# Minibinder mutations against ribosomal protein uS5

The target is small ribosomal subunit protein uS5: MPEQIDGNKLDLEERVVTINRVAKVVKGGRRFRFTALVVVGDKNGHVGFGTGKAQEVPDAIRKAVEDAKKNMVLVPTVDTTIPHTVVGHFGGGEILLKPASAGSGVTAGGPVRAVLELAGVADVSSKSLGSNTPINMVRATIDGIKQLKNAEDVAKLRGKTVEELLG

Starting binder: MPKMTEVFDKVEKKYKKKIEKNEDFKHEMHDLKQLAKVADKYGNEELYKILNKWIVEFIEEVEAQ

Computed backbone of the complex, before any changes:
Amino acid sequence: MPEQIDGNKLDLEERVVTINRVAKVVKGGRRFRFTALVVVGDKNGHVGFGTGKAQEVPDAIRKAVEDAKKNMVLVPTVDTTIPHTVVGHFGGGEILLKPASAGSGVTAGGPVRAVLELAGVADVSSKSLGSNTPINMVRATIDGIKQLKNAEDVAKLRGKTVEELLG
Amino acid sequence: MPKMTEVFDKVEKKYKKKIEKNEDFKHEMHDLKQLAKVADKYGNEELYKILNKWIVEFIEEVEAQ
Repeated sequence: MPEQIDGNKLDLEERVVTINRVAKVVKGGRRFRFTALVVVGDKNGHVGFGTGKAQEVPDAIRKAVEDAKKNMVLVPTVDTTIPHTVVGHFGGGEILLKPASAGSGVTAGGPVRAVLELAGVADVSSKSLGSNTPINMVRATIDGIKQLKNAEDVAKLRGKTVEELLG
Repeated sequence: MPKMTEVFDKVEKKYKKKIEKNEDFKHEMHDLKQLAKVADKYGNEELYKILNKWIVEFIEEVEAQ
């Protein structure tokens, strides 16, 4: 397994992707419990997501941020885009990610865009092929990201330096 | 875009009497105000959509009482 990424050692920006609420019947009436979905990233290749549940919105967000810091991944890039096309899967979620030319921007729905932007990817094309549930979209995007390999990664798999690979 | 906290202040004032008489409405208004602060802080379009949906649902429940 490659190095684990400790989000507590990174300078992270946070983005709340969505907040959901669930009604609970308690003594005296109805209350809500909140679930927050948060993406954190350093805009320098590291991104993570997390969820938190609480009776107060700020508490749910705080828990989601802490959860996200434990689940950071590295997004390989080539210039301002991703190295190659992938399809990420999670549950009903299915997200196509494609490299894009400089200046194209991030073409993505909100949840996918949060992941890609906070990872620092400037140019990428995406399409949801499955469920548009925010959590499934985020998880599928992360699954796609885990499949990405740049030249350095390929060189290591073949026991070569990047220079030897590119020849 | 208007600040959502200002929208909530107007809604709270308009329905003050009904909210004060119903513990569920009081708690829901508190929750919506917290989310409004989050939405205003982050300026996130997705949060504005969620909040607008929930405030419309809240108003419909209050008016039905």

All structures and binding changes here are computed predictions, not experimental observations.

## Glu23Asp + Glu46Asp + Ile50Glu

In the starting binder, our first reference, Ile50 rests on target Thr18, Glu46 grazes target Val17 and Gly110, and Glu23 has no lasting contact. What follows from shortening both glutamates and making position 50 acidic?

The mutant is predicted to impair binding. None of the new residues holds a contact. Lost packing on Thr18 is a plausible cause, though the mutations are not separated.

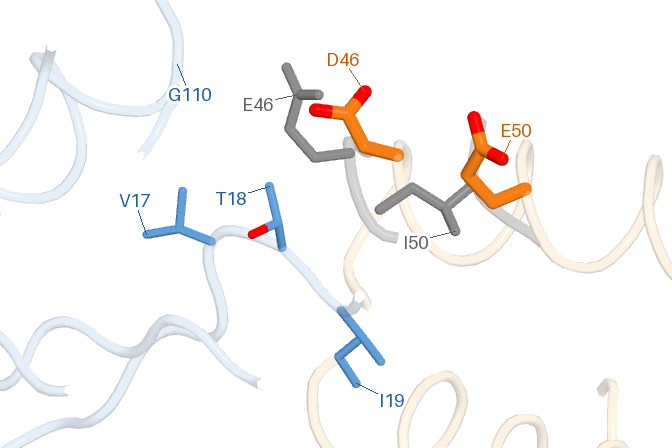
Glu46Asp and Ile50Glu near target Val17, Thr18, Ile19 and Gly110, with old side chains gray, new ones orange and target residues blue. These views use one predicted model apiece and draw its polar contacts as dashes; the description keeps to bonds found in a majority of the models.

## Asn44Glu

Binder loop residue Asn44 hydrogen-bonds to the backbone of target Val16. How does a longer, charged side chain fare?

It is predicted to improve binding greatly, and the mutant becomes the reference. Glu44 trades that bond for packing and a salt bridge with target Arg15. Reaching the arginine may matter more than the charge itself.

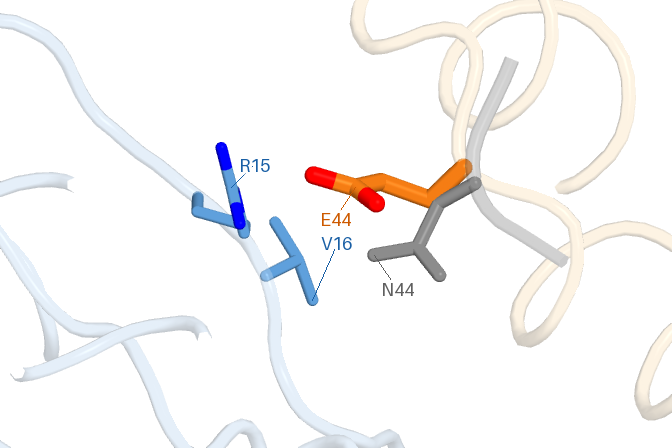
Asn44Glu beside target Arg15 and Val16.

## Glu28Leu + Leu47Met

Glu28, in binder helix 2, forms salt bridges with target Arg21 and Arg30 and touches Phe32. Leu47, in helix 3, lies against target Val16 and Ile19. What do leucine and methionine do in their places?

Together they are predicted to impair binding severely. Both keep the packing partners, but the salt bridges vanish. Charge loss, leucine's shape or methionine's fit could be responsible; the contacts do not settle which.

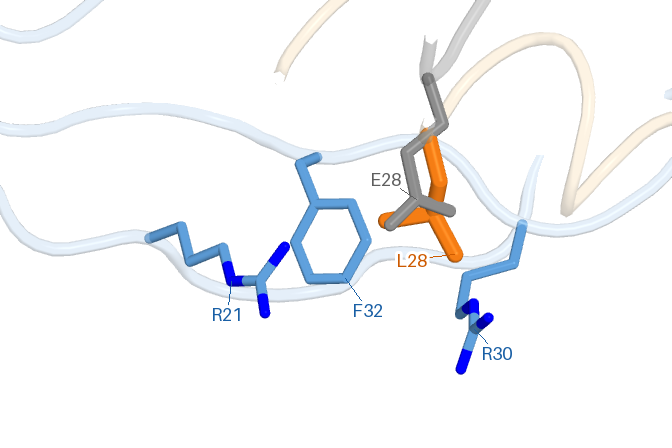
Glu28Leu with target Arg21, Arg30 and Phe32.

## Glu28Tyr + Tyr42Lys + Glu57Ser

Binder Glu28 and Glu57 both pair with target Arg21, while binder Tyr42 hydrogen-bonds to target Glu14 and covers Val16 and Ile61. What if all three change?

Binding is predicted to be greatly impaired. The binder cannot be placed reliably, so its new contacts are unknown. Removing two acids and an aromatic ring may strip away too much of the interface at once.

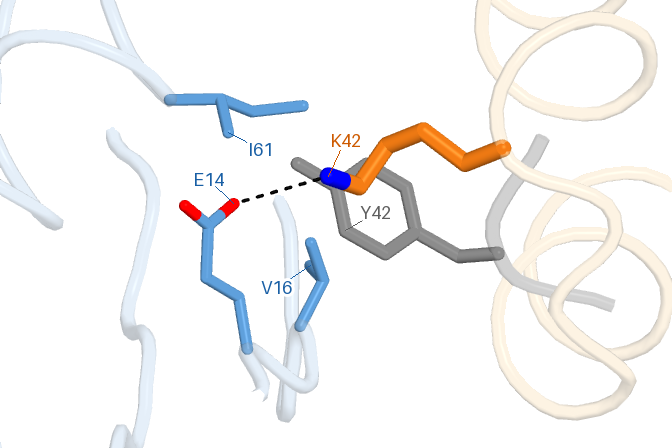
Tyr42Lys with target Glu14, Val16 and Ile61.

## Leu35Met + Gly43Lys

Leu35, in binder helix 2, only brushes target Ile19 and Val57, and loop residue Gly43 has no stable target partner. What comes of longer residues at both positions?

The pair is predicted to improve binding and is carried forward. Met35 settles against Ile19, while Lys43 finds no partner. Methionine's flexible reach probably suits this hydrophobic patch.

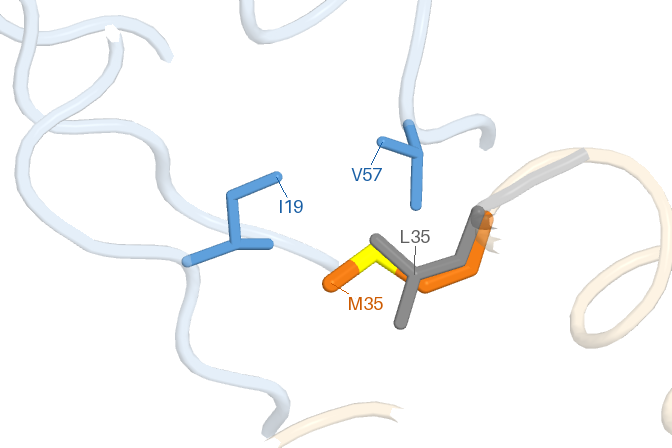
Leu35Met beside target Ile19 and Val57.

## Tyr42His

Binder Tyr42 spans target Glu14, Val16 and Ile61 from the end of helix 2. How does a smaller ring compare?

Histidine is predicted to impair binding. It retains only Val16, probably because it is too short to reproduce both the hydrogen bond to Glu14 and the packing against Ile61.

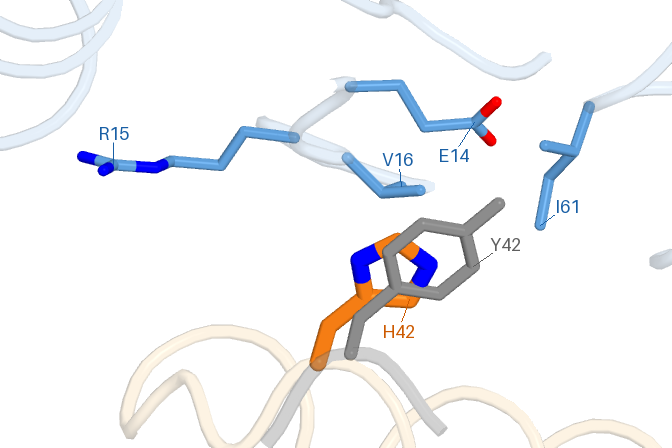
Tyr42His with target Glu14, Arg15, Val16 and Ile61.

## Met1Arg + Phe8Val + Val56Lys

The binder's terminal Met1, Phe8 in helix 1 and Val56 in helix 3 make no sustained contact with the target. Does replacing them matter?

This mutant is predicted to improve binding and becomes the reference. The new residues also stay off the target, although binder Trp54 gains contact with target Val57. The effect may be indirect; the contacts offer no clear explanation, and no single mutation can be credited.

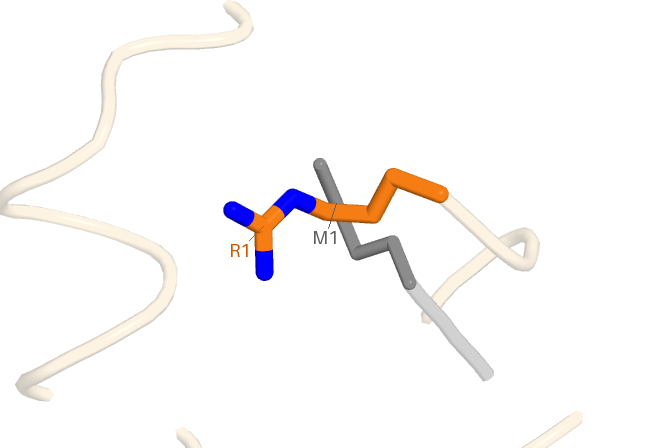
Met1Arg, with no target residue near enough to draw.

## Glu57Phe

Glu57, in binder helix 3, forms a salt bridge with target Arg21. What happens when an aromatic ring replaces the acid?

Predicted binding is about the same, so the reference stays. Phe57 skims target Arg21, Arg30 and Phe32. The bridge seems dispensable, perhaps because binder Glu28 also pairs with Arg21.

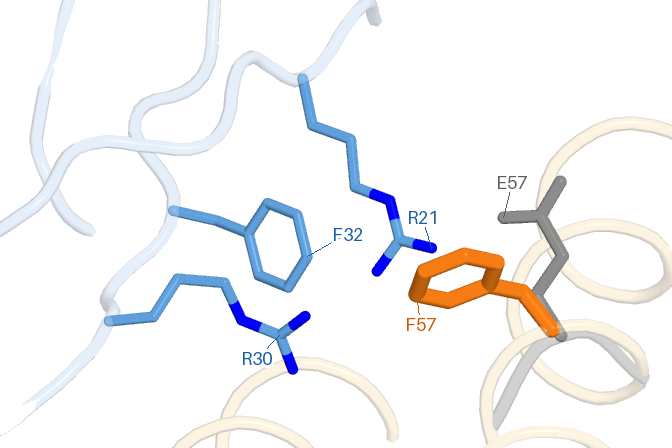
Glu57Phe near target Arg21, Arg30 and Phe32.

## Glu28Ile

Binder Glu28 bridges target Arg21 and Arg30 and leans on Phe32. What does a branched hydrophobic residue do here alone?

It is predicted to leave binding essentially unchanged and is not kept. Ile28 retains Phe32 but neither bridge. Charge loss alone is therefore unlikely to explain the result for Glu28Leu + Leu47Met.

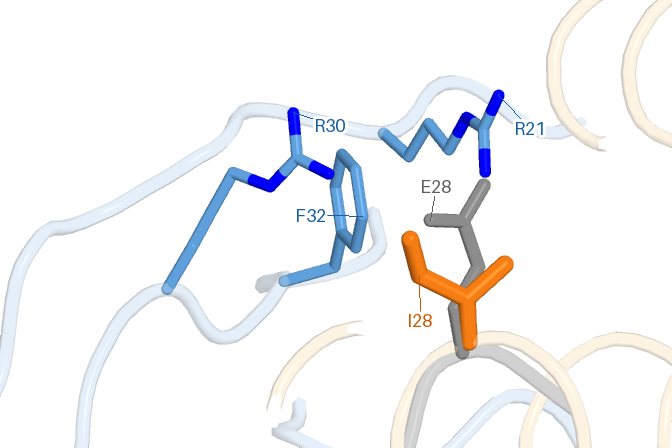
Glu28Ile with target Arg21, Arg30 and Phe32.

## Lys43Gly

Binder Lys43 arrived alongside Met35 and has no regular target contact. What is the effect of restoring glycine?

Little change in binding is predicted, and Lys43 stays. Glycine makes no contact either, which points to Met35 as the source of the earlier gain.

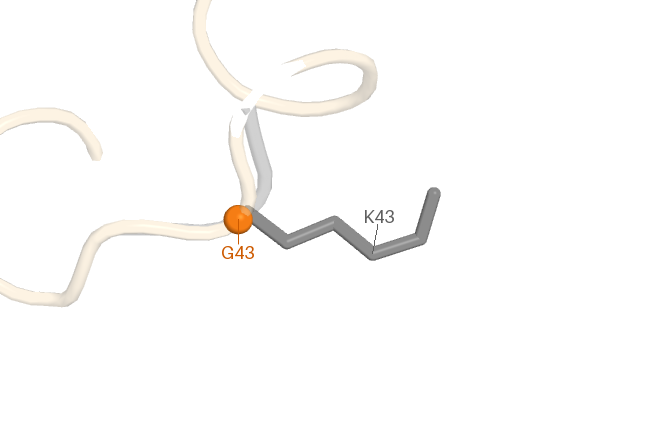
Lys43Gly, with no target residue close enough to show.

## Glu44Gln

Binder Glu44 lies along target Arg15 and pairs with its charge. What if the length stays but the charge goes?

Binding is predicted to hold level, and the reference keeps Glu44. Gln44 still lies against Arg15, and also touches target Val16 and hydrogen-bonds to its backbone. These contacts may compensate for the salt bridge.

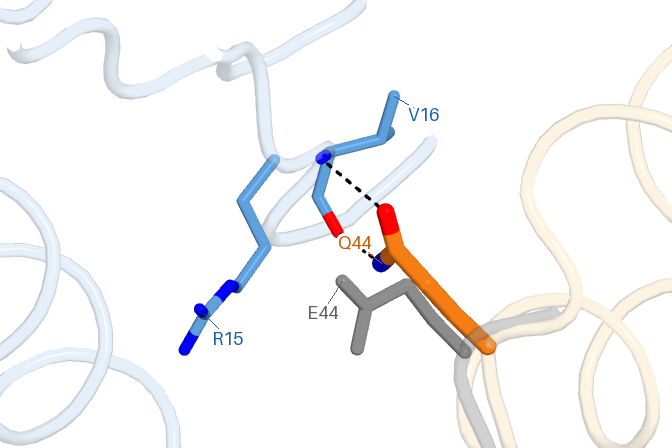
Glu44Gln beside target Arg15 and Val16.

## Glu23Ser + Met35Glu

In binder helix 2, Glu23 has no firm contact and Met35 sits on target Ile19. What results from removing one acid and introducing another?

The combination is predicted to impair binding sharply. Ser23 grazes target Gly28 and Arg31, while Glu35 leaves Ile19 for target Phe34 and Val57. Placing a charge among hydrophobic side chains is the likelier cost.

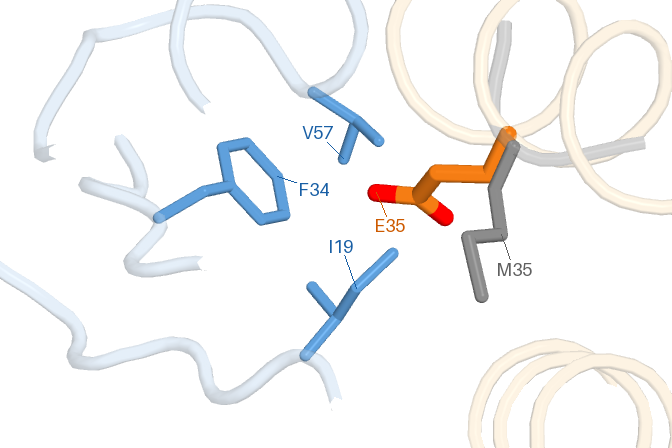
Met35Glu with target Ile19, Phe34 and Val57.

## Lys17Glu + Lys53Gln

Binder Lys17 in helix 1 and Lys53 in helix 3 do not engage the target. Does making the binder more negative at these sites change anything?

No appreciable change in binding is predicted, and the reference stands. Neither replacement engages the target, suggesting that charge at these sites matters little.

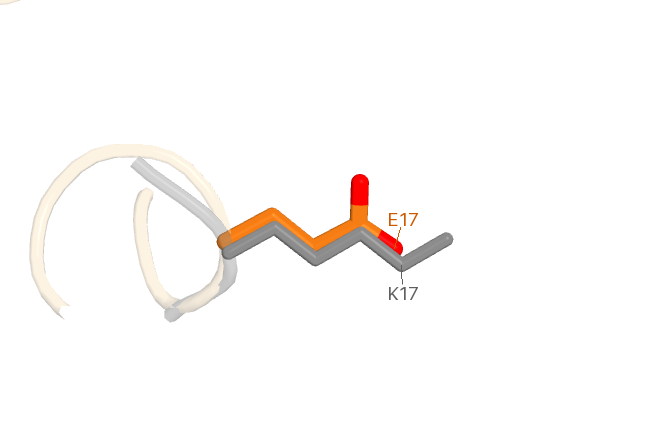
Lys17Glu, with no target residue within drawing range.

## Val38Phe + Tyr42Asn + Ile50Leu

Binder Val38 meets target Val57 and Ile61, binder Tyr42 meets Glu14, Val16 and Ile61, and binder Ile50 meets Thr18 and Ile19. How does redistributing their bulk turn out?

It is predicted to impair binding greatly. Phe38 touches Val16 and Ile61, Leu50 keeps both partners, and Asn42 loses contact. Losing the tyrosine probably contributes, as with histidine, though the larger residue at 38 may also fit poorly.

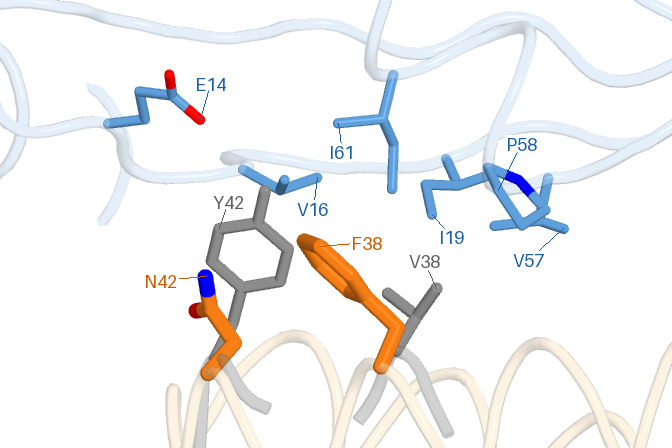
Val38Phe and Tyr42Asn with target Glu14, Val16, Ile19, Val57, Pro58 and Ile61.

## Asp31Ile + Trp54Glu + Glu61Trp

Binder Trp54 stretches from helix 3 across target Ile19, Arg21, Phe34 and Val57. Binder Asp31 touches Phe34, and binder Glu61 pairs with target Arg30. What happens when tryptophan and glutamate swap places and position 31 turns hydrophobic?

The prediction is strongly impaired binding. Ile31 keeps Phe34, Glu54 makes only a salt bridge with Arg21, and Trp61 finds no partner. Binder Asp24 also loses target Gly29 and Arg30. The loss of Trp54's broad hydrophobic face is a likely contributor, but is not isolated.

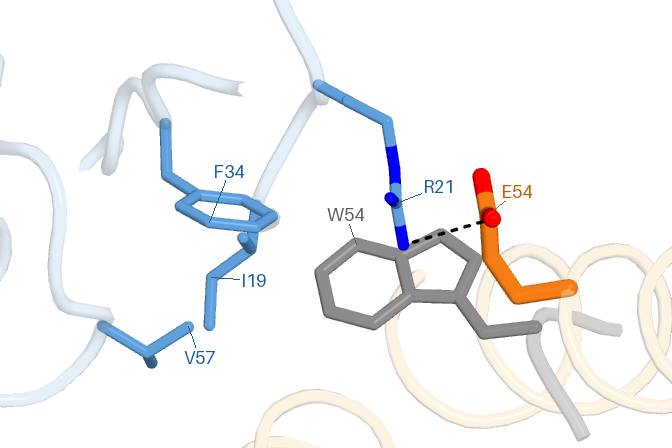
Trp54Glu with target Ile19, Arg21, Phe34 and Val57.

## Glu28Gly + Tyr42Leu

Binder Glu28 contacts target Arg21, Arg30 and Phe32, and binder Tyr42 contacts target Glu14, Val16 and Ile61. How do smaller residues fare at both sites?

They are predicted to impair binding. Gly28 loses its contacts, Leu42 merely brushes Val16, and binder Glu44 loses its bridge to target Arg15. Reduced packing may be responsible, and glycine may also loosen the helix.

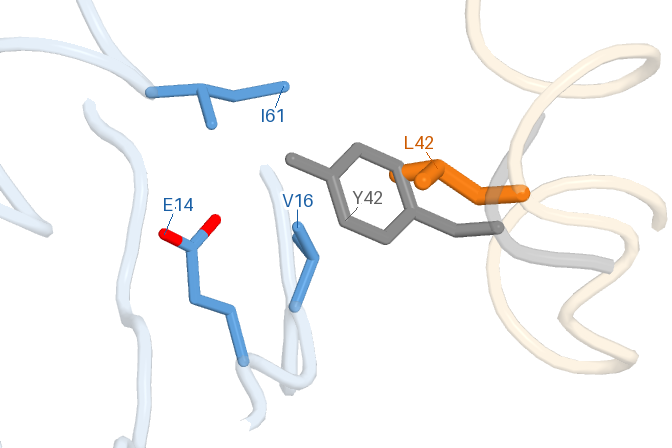
Tyr42Leu with target Glu14, Val16 and Ile61.

## The resulting binder

The best design carries Met1Arg + Phe8Val + Leu35Met + Gly43Lys + Asn44Glu + Val56Lys. Together these are predicted to improve binding greatly over the start, with a confidently modelled interface.

Final binder: RPKMTEVVDKVEKKYKKKIEKNEDFKHEMHDLKQMAKVADKYKEEELYKILNKWIKEFIEEVEAQ

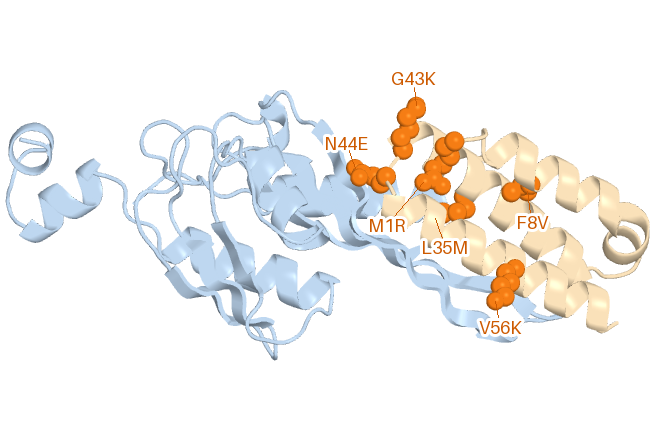
The final complex, with the target pale blue, the binder pale orange and side chains that differ from the start as orange spheres.

The predictions favor hydrophobic cover over target Val16, Ile19, Phe34, Val57 and Ile61, supplied by binder Met35, Val38, Leu47, Ile50 and Trp54. They favor tyrosine at binder position 42, which both packs and hydrogen-bonds to target Glu14, and a long polar residue at 44, glutamate or glutamine, that reaches target Arg15.

Binder acids at 28, 57 and 61 complement target Arg21 and Arg30, although isoleucine at 28 and phenylalanine at 57 are each tolerated alone. Shrinking Tyr42 is disfavored. So, on the evidence of combined mutations, is putting an acid at binder position 35, 50 or 54, where this target appears to want a nonpolar side chain.